Nanobody variants against an Acinetobacter phage head-tail joining protein

The starting design is a nanobody that sits across strands and a nearby loop of its target, a phage head-tail joining family protein from Acinetobacter.

Target sequence: MQSGNLNQYIEVQQKMVEQKPDKTGDREEVWVNIFPIYGHITDSSIRDLIAAGKEQSAVACRILIRQSDVLPGTDWTKCRLVCDGLYYRIIRPLRDNKTGNEFLTLACEQGVYKWQDSN

Starting design: QVQLVETGGGLVQPGGSLRLSCTASGFTFRKFNMNWVRQAPGKGLEWLSLIIGNGLFTSYADSVKGRFTISRDNAKNTLYLQMNSLQPDDTAVYFCARGDEKGHSYGPESLAHWGQGTQVTVSS

Computed backbone of the complex, before any changes:
Amino acid sequence: MQSGNLNQYIEVQQKMVEQKPDKTGDREEVWVNIFPIYGHITDSSIRDLIAAGKEQSAVACRILIRQSDVLPGTDWTKCRLVCDGLYYRIIRPLRDNKTGNEFLTLACEQGVYKWQDSN
Amino acid sequence: QVQLVETGGGLVQPGGSLRLSCTASGFTFRKFNMNWVRQAPGKGLEWLSLIIGNGLFTSYADSVKGRFTISRDNAKNTLYLQMNSLQPDDTAVYFCARGDEKGHSYGPESLAHWGQGTQVTVSS
């Protein structure tokens, strides 16, 4: 088992609604740091990029994390990951049944320097 | 020195409510996730709830979800647990506990800083 490869520091953020301080009535969606986690980010291979098509398909990457480090109640559909100035959109979690669920792989789009909401 | 002091425990009848407080000192309270944990007589530690530093994310064990509400007031360095619909098996010593600054683990065995606890007894 390659558990020693979890050395990248990742912030897990969740989108939440926050009322602006000092002013009543205005609400905005903000990304709030929920917890940090160590993981390993693997970019898709060239073969995977070709199979996914061109620029209309996001370059996929996989982010491996330890399941026991995830805070209870985390809803991955509301989260994004931040690592080394890059923002990663989570497509779906992938369970690892071979290790008895010790690890969790998050299938992600390519990391970007500037986040854009997808609507 | 990190200090956590729980108050607000006591005797309450089944179906009653109680509000616990935990006053923190010796660290920058708003930077740390805070937890409530309880220990019933003769039983192990049971994690109950977590609230992150800015208060915007909370999580609950299934045993208390819907009945207990965790909150914090960072201006007062105080953590709260509002407990409603109390039952006799909620009888326990209740502890507040600080998560580490990095926040990457939450179970009772990963929490290094604890208060002395406050007794809650639910009995008719």

Residues are numbered sequentially along each chain, not by an antibody scheme. CDR2 supplies most of the starting interface. On the target's strands, binder I52 rests against I34, binder L56 against M16 and E18, and binder F57 against Q14, M16 and I34. The target's loop residues L71 and P72 are met by the binder's framework W47, CDR2 L50 and CDR3 Y106, while binder S59 hydrogen-bonds to the backbone of P72.

All structures here are predictions, and each binding outcome is computed from them rather than measured. Every candidate is made from, and compared with, the best design so far, called the working design.

1. What happens with N54M/K102M, which puts methionines in CDR2 and CDR3? The pair is expected to hurt. Binder N54 and K102 start at the edge of the interface, grazing target V32 and P36 respectively. With both polar side chains made hydrophobic, the candidate cannot be placed reliably on the target, so contacts do not show which mutation is responsible.

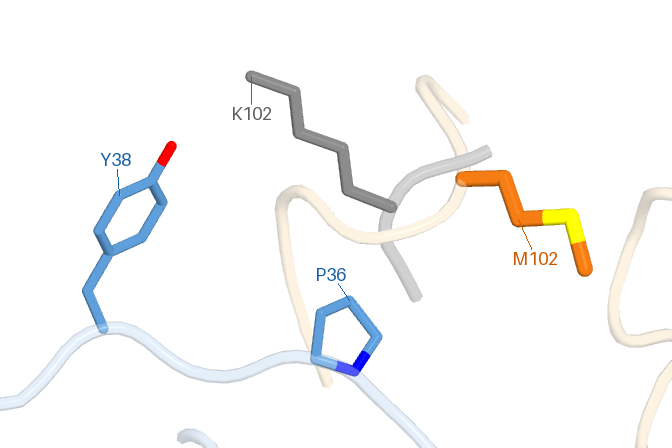
K102M near target P36 and Y38, overlaid on the earlier pose, with the old side chain gray, the new one orange and target residues blue. In every panel, a dashed line is a polar contact in that particular model; a bond that most other predictions lack is treated as absent in the text.

2. How does N33F/H104K fare? It is expected to make little difference. In CDR1, binder N33 only brushes target I34, whereas F33 lies against target L71. In CDR3, K104 stays as peripheral as the histidine, skimming target P36 and now Y38. Binder L50 also reaches target P72, but the added packing brings no clear net gain, and neither mutation is kept.

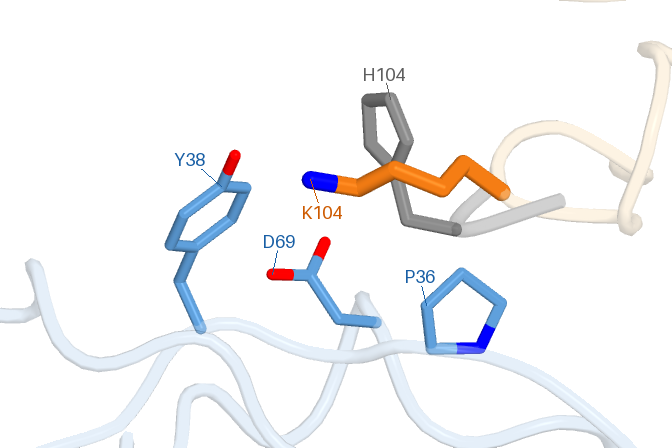
H104K beside target P36, Y38 and D69.

3. What does a negative charge in CDR1 do, as in N33D? This mutation is expected to hurt. The asparagine lies lightly against target I34, and with aspartate there is no dependable pose to inspect. The two side chains are nearly the same size, so the cost may come from bringing a charge close to a hydrophobic surface.

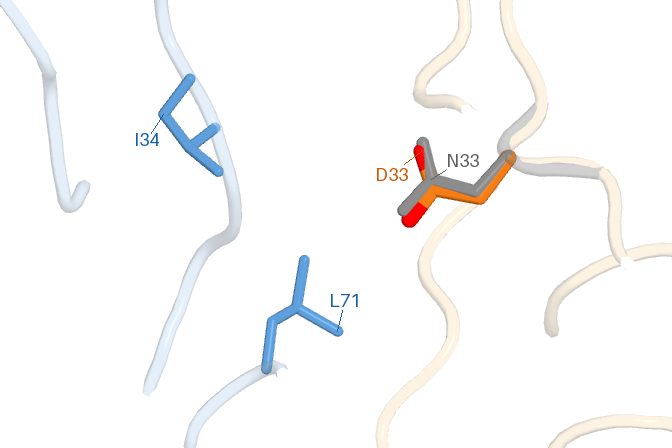
N33D, overlaid on the earlier pose, with target I34 and L71.

4. What comes of changing two CDR3 residues with H104R/Y106H? Together they are expected to help greatly. Where H104 only grazed target P36, R104 forms a salt bridge with target D69, although it also approaches the like charge of target R66. H106 keeps the tyrosine's contact with target L71 and trades P72 for D69. Their neighbours engage too: the backbone of binder E101 hydrogen-bonds to target Y9, and binder S105 meets target F35 and bonds to the D69 backbone. The gain plausibly reflects a better seated CDR3, though neither mutation can be credited alone. This candidate becomes the working design.

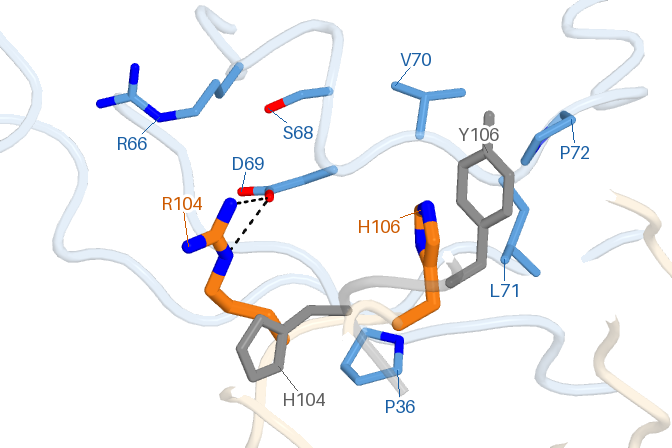
H104R/Y106H among target P36, R66, D69, L71 and P72.

5. How does a larger ring at the same site, H106W, compare? Tryptophan is expected to help. Histidine touches target D69 and L71, while W106 spreads across D69, V70, L71 and P72 and hydrogen-bonds to the D69 backbone. An indole offers both a broad nonpolar face and a hydrogen-bond donor, which seems to suit this stretch. Binder S105 loses its own bond to that backbone, and binder R104 is no longer close to target R66. H106W is carried forward.

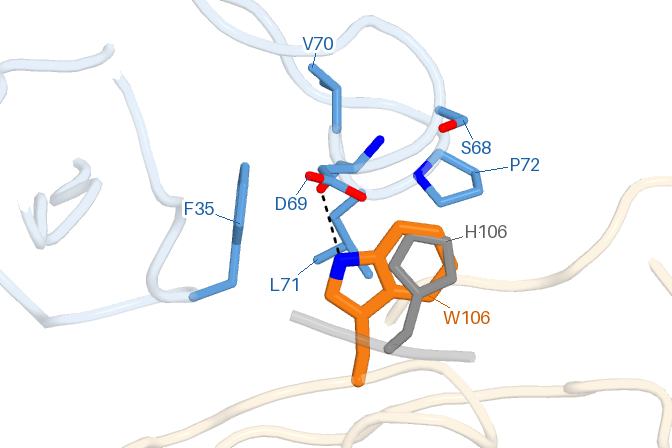
H106W with target F35 and the stretch from S68 to P72.

6. What is the effect of S59M in CDR2? It is expected to hurt badly. In the working design, S59 sits against target L71 and hydrogen-bonds to the backbone of target P72. Methionine is longer and has no hydroxyl to make that bond. This is a likely cause, although the candidate's placement is too uncertain to show new contacts.

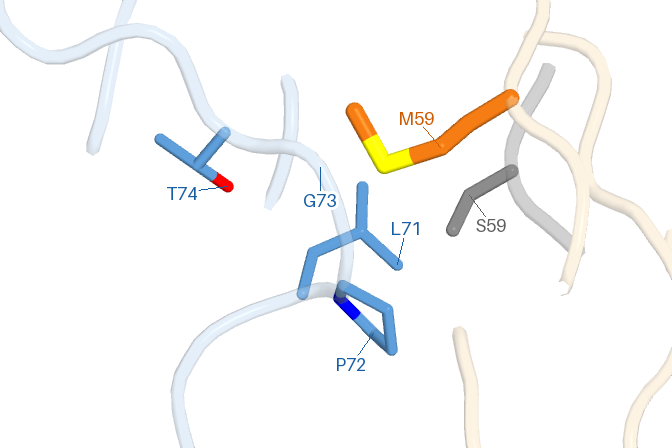
S59M beside target L71, P72, G73 and T74.

7. Where does I52V/L56H leave the design? These mutations are expected to hurt a great deal. The shorter V52 still reaches target I34, as isoleucine did. H56 keeps the leucine's contact with target E18 but loses M16. Reduced hydrophobic cover over the strands could explain the drop, but the two effects cannot be separated here.

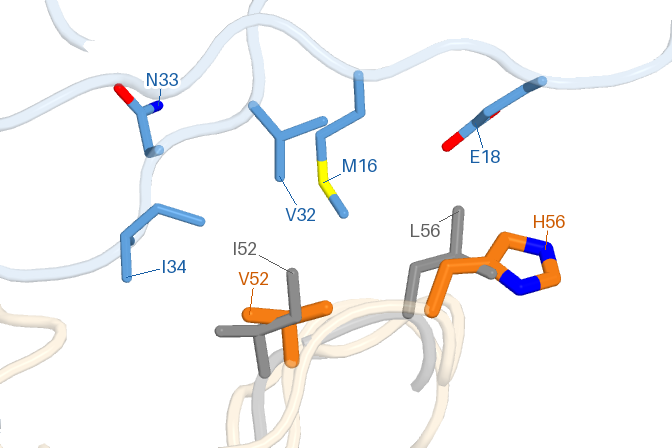
I52V/L56H with target M16, E18, V32 and I34.

8. Does shortening a polar side chain with N54S matter? Yes, it is expected to hurt. Binder N54 makes only glancing contact with target E18 and V32, and serine makes no consistent contact at all. The asparagine's extra reach may therefore be useful even at the rim of the interface.

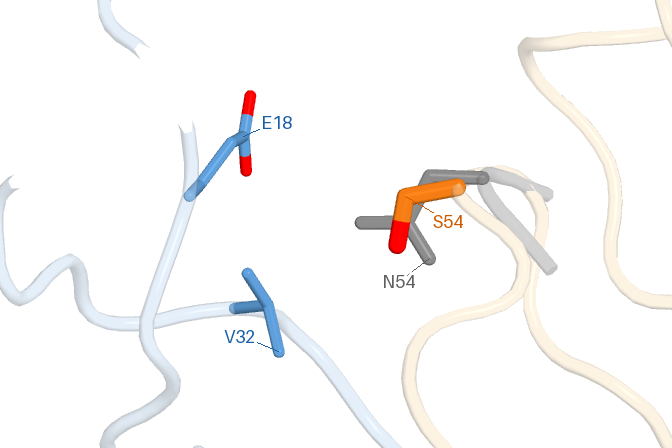
N54S near target E18 and V32.

9. What happens when F57L replaces an aromatic ring with a branched chain? The change is expected to help. Binder F57 touches target Q14, M16, I34 and L71, while leucine retains just M16 and I34. The contacts alone do not explain the gain; perhaps the smaller side chain fits the hydrophobic patch more comfortably. F57L joins the working design.

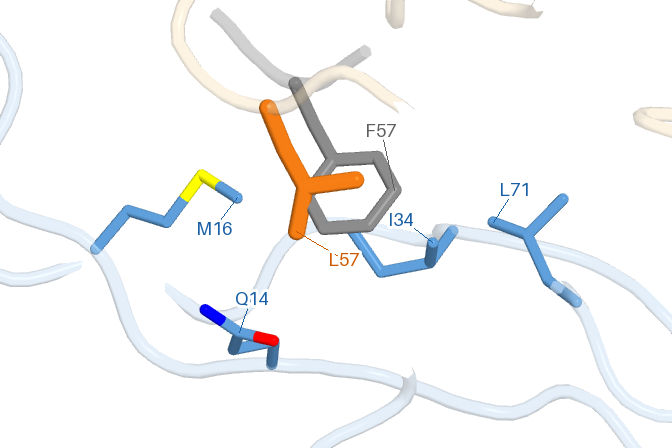
F57L with target Q14, M16, I34 and L71.

10. With leucine now at binder position 57, how does S59M fare? Once more it is expected to hurt severely. The serine being replaced still touches target L71 and bonds to the P72 backbone, and the methionine candidate again has no trustworthy pose. A smaller neighbour apparently does not make this mutation tolerable.

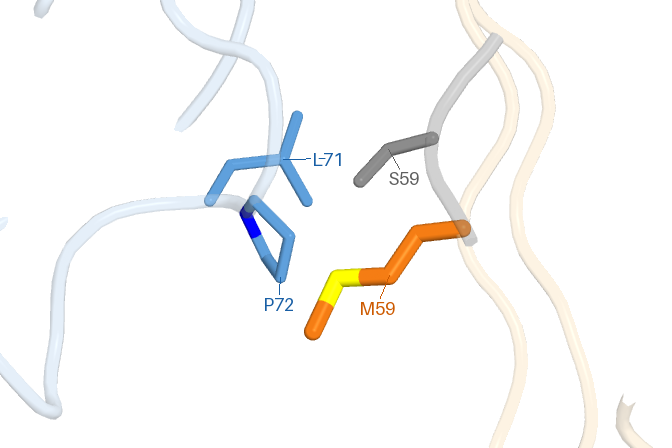
S59M next to target L71 and P72.

11. What about a branched side chain there, S59L? Leucine is also expected to hurt greatly. It preserves the contact with target L71 but loses the hydrogen bond to P72. Binder W47 comes away from both loop residues, and binder I52 from target M16. New contacts, from binder L56 to target E18 and binder K102 to target Y9, do not compensate. Taken with the methionine results, this suggests that position 59 needs a small hydrogen-bond donor that lets the loop sit close.

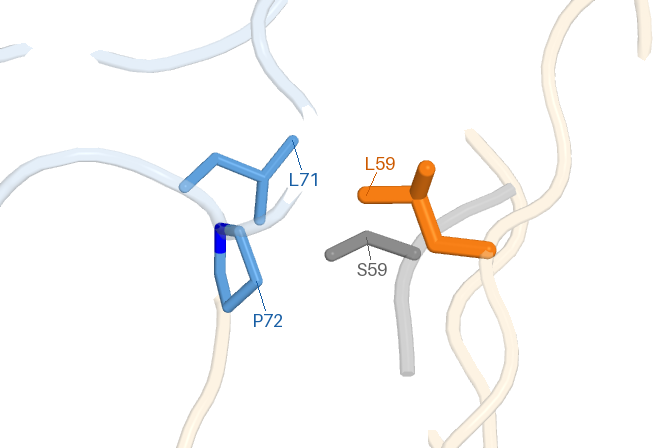
S59L next to target L71 and P72.

12. How much does swapping isomers with L50I change things? It is expected to hurt substantially. Either side chain touches target L71, and the contact that disappears lies elsewhere, between binder I52 and target M16. Isoleucine branches closer to the backbone and might shift the packing of CDR2, but the contacts do not fully account for so large an effect.

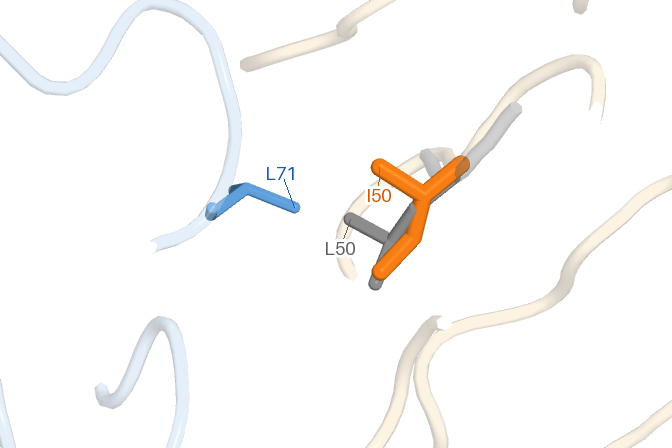
L50I beside target L71.

13. What does N33W do in CDR1? This mutation is expected to hurt heavily. In the current working design, binder N33 hydrogen-bonds to the backbone of target I34. The tryptophan candidate has no reliable placement, and its large ring may be unable to preserve that arrangement. Bulk alone is an incomplete explanation, since phenylalanine was tolerated alongside H104K in the starting design, where this bond was absent.

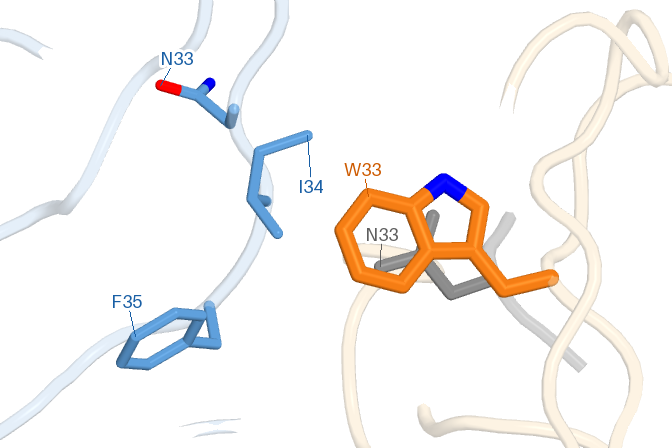
Binder N33W opposite target N33, I34 and F35.

14. How does CDR2 respond to I52L/N54G? The combination is expected to hurt sharply. L52 touches target M16 and I34 just as isoleucine does, but binder L57 loses I34. Binder N54, which by now lies against target E18 and hydrogen-bonds to it, gives way to a glycine with no lasting contact. The missing bond, altered packing and a more flexible loop could each contribute.

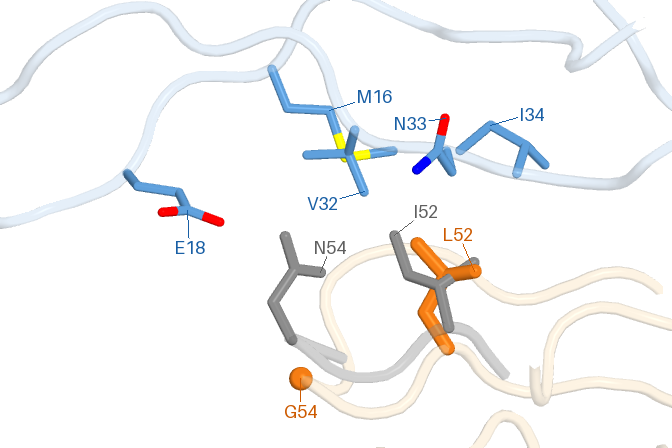
I52L/N54G with target M16, E18, V32 and I34.

15. What follows from an aromatic residue at position 56, through L56Y? Tyrosine is expected to hurt. The leucine rests on target M16, whereas Y56 lies against target E18 instead. Histidine at this position also lost M16 in candidate 7, which supports the inference that leucine is useful for its hydrophobic contact with that methionine.

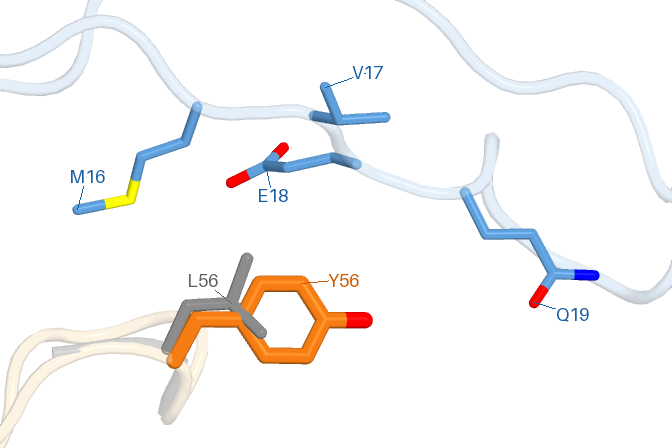
L56Y along target M16, V17, E18 and Q19.

16. What results from changing CDR1 and CDR2 together with N33I/I52P? The pair is expected to hurt by a wide margin. Isoleucine lacks the amide with which binder N33 bonds to the target I34 backbone. Proline constrains the binder's backbone where I52 had covered target M16 and I34. Either could be damaging, and the predicted pose is too uncertain to tell them apart.

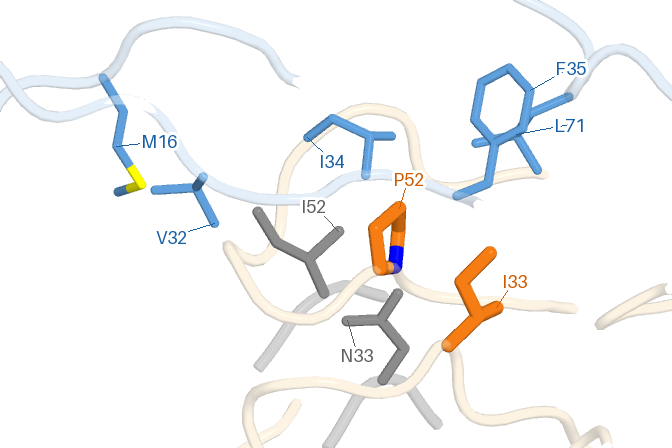
N33I/I52P with target M16, V32, I34, F35 and L71.

17. How does R104P/S105G play out in CDR3? These mutations are expected to hurt. In the working design, R104 now forms its salt bridge with target E11 and leans on target N33. Proline carries no charge and only skims target F35 and P36. Position 105 brushes P36 as either serine or glycine, and the backbone of binder K102 loses its hydrogen bond to target Y9. The lost polar contacts are a plausible cause, though both mutations may also reshape the loop.

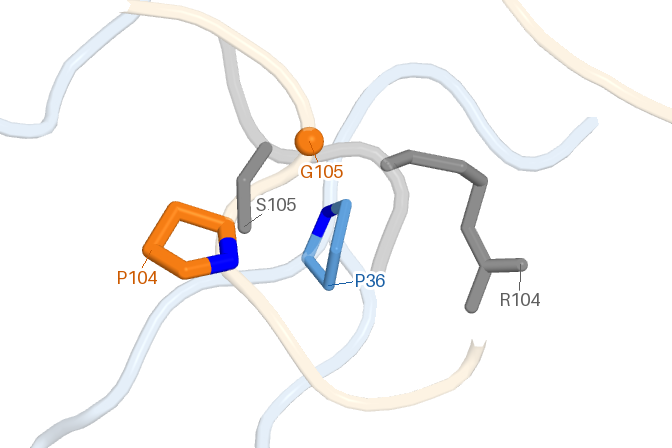
R104P/S105G near target P36, with the earlier binder overlaid on the new pose.

The best design of the series is candidate 9, which carries F57L/H104R/Y106W relative to the start. It is predicted to bind far better than the starting design, and its interface is modelled with confidence.

Final design: QVQLVETGGGLVQPGGSLRLSCTASGFTFRKFNMNWVRQAPGKGLEWLSLIIGNGLLTSYADSVKGRFTISRDNAKNTLYLQMNSLQPDDTAVYFCARGDEKGRSWGPESLAHWGQGTQVTVSS

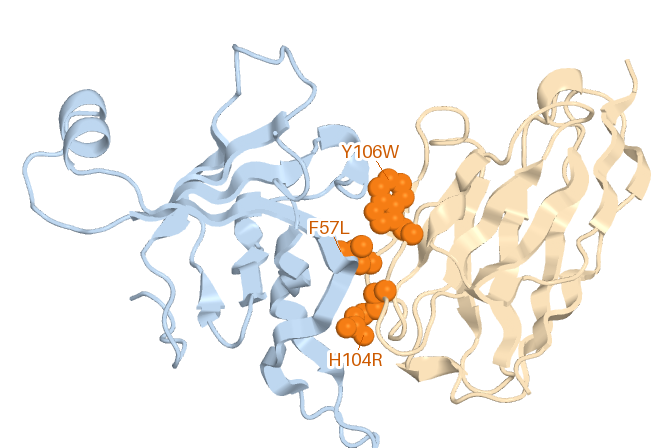
The whole final complex, with the target pale blue, the binder pale orange and the side chains that differ from the start as orange spheres.

The predictions favor a binder that covers two hydrophobic patches on this target, M16 with I34 and L71 with P72, and makes hydrogen bonds around them. At the L71 and P72 loop, they favor tryptophan at binder position 106, which combines broad packing with a bond to the target D69 backbone. They also favor leucine at 50 and a small, hydrogen-bonding serine at 59, with binder W47 alongside. Over M16 and I34, the preferred binder side chains are aliphatic: I52, L56 and L57.

Around these patches, the favored design keeps binder N33 for the target I34 backbone and binder N54 for target E18. It also has arginine at 104 within reach of an acidic target residue, although that position was only ever changed together with another.

The changes to avoid, by these predictions, are larger hydrophobic residues at 59, isoleucine at 50, tyrosine at 56, aspartate or tryptophan at 33, and a shorter side chain at 54. Paired mutations that replace I52 or put proline and glycine in CDR3 also fare poorly. Fit appears to matter more than sheer contact, since leucine at 57 is preferred to a phenylalanine that touches more of the target.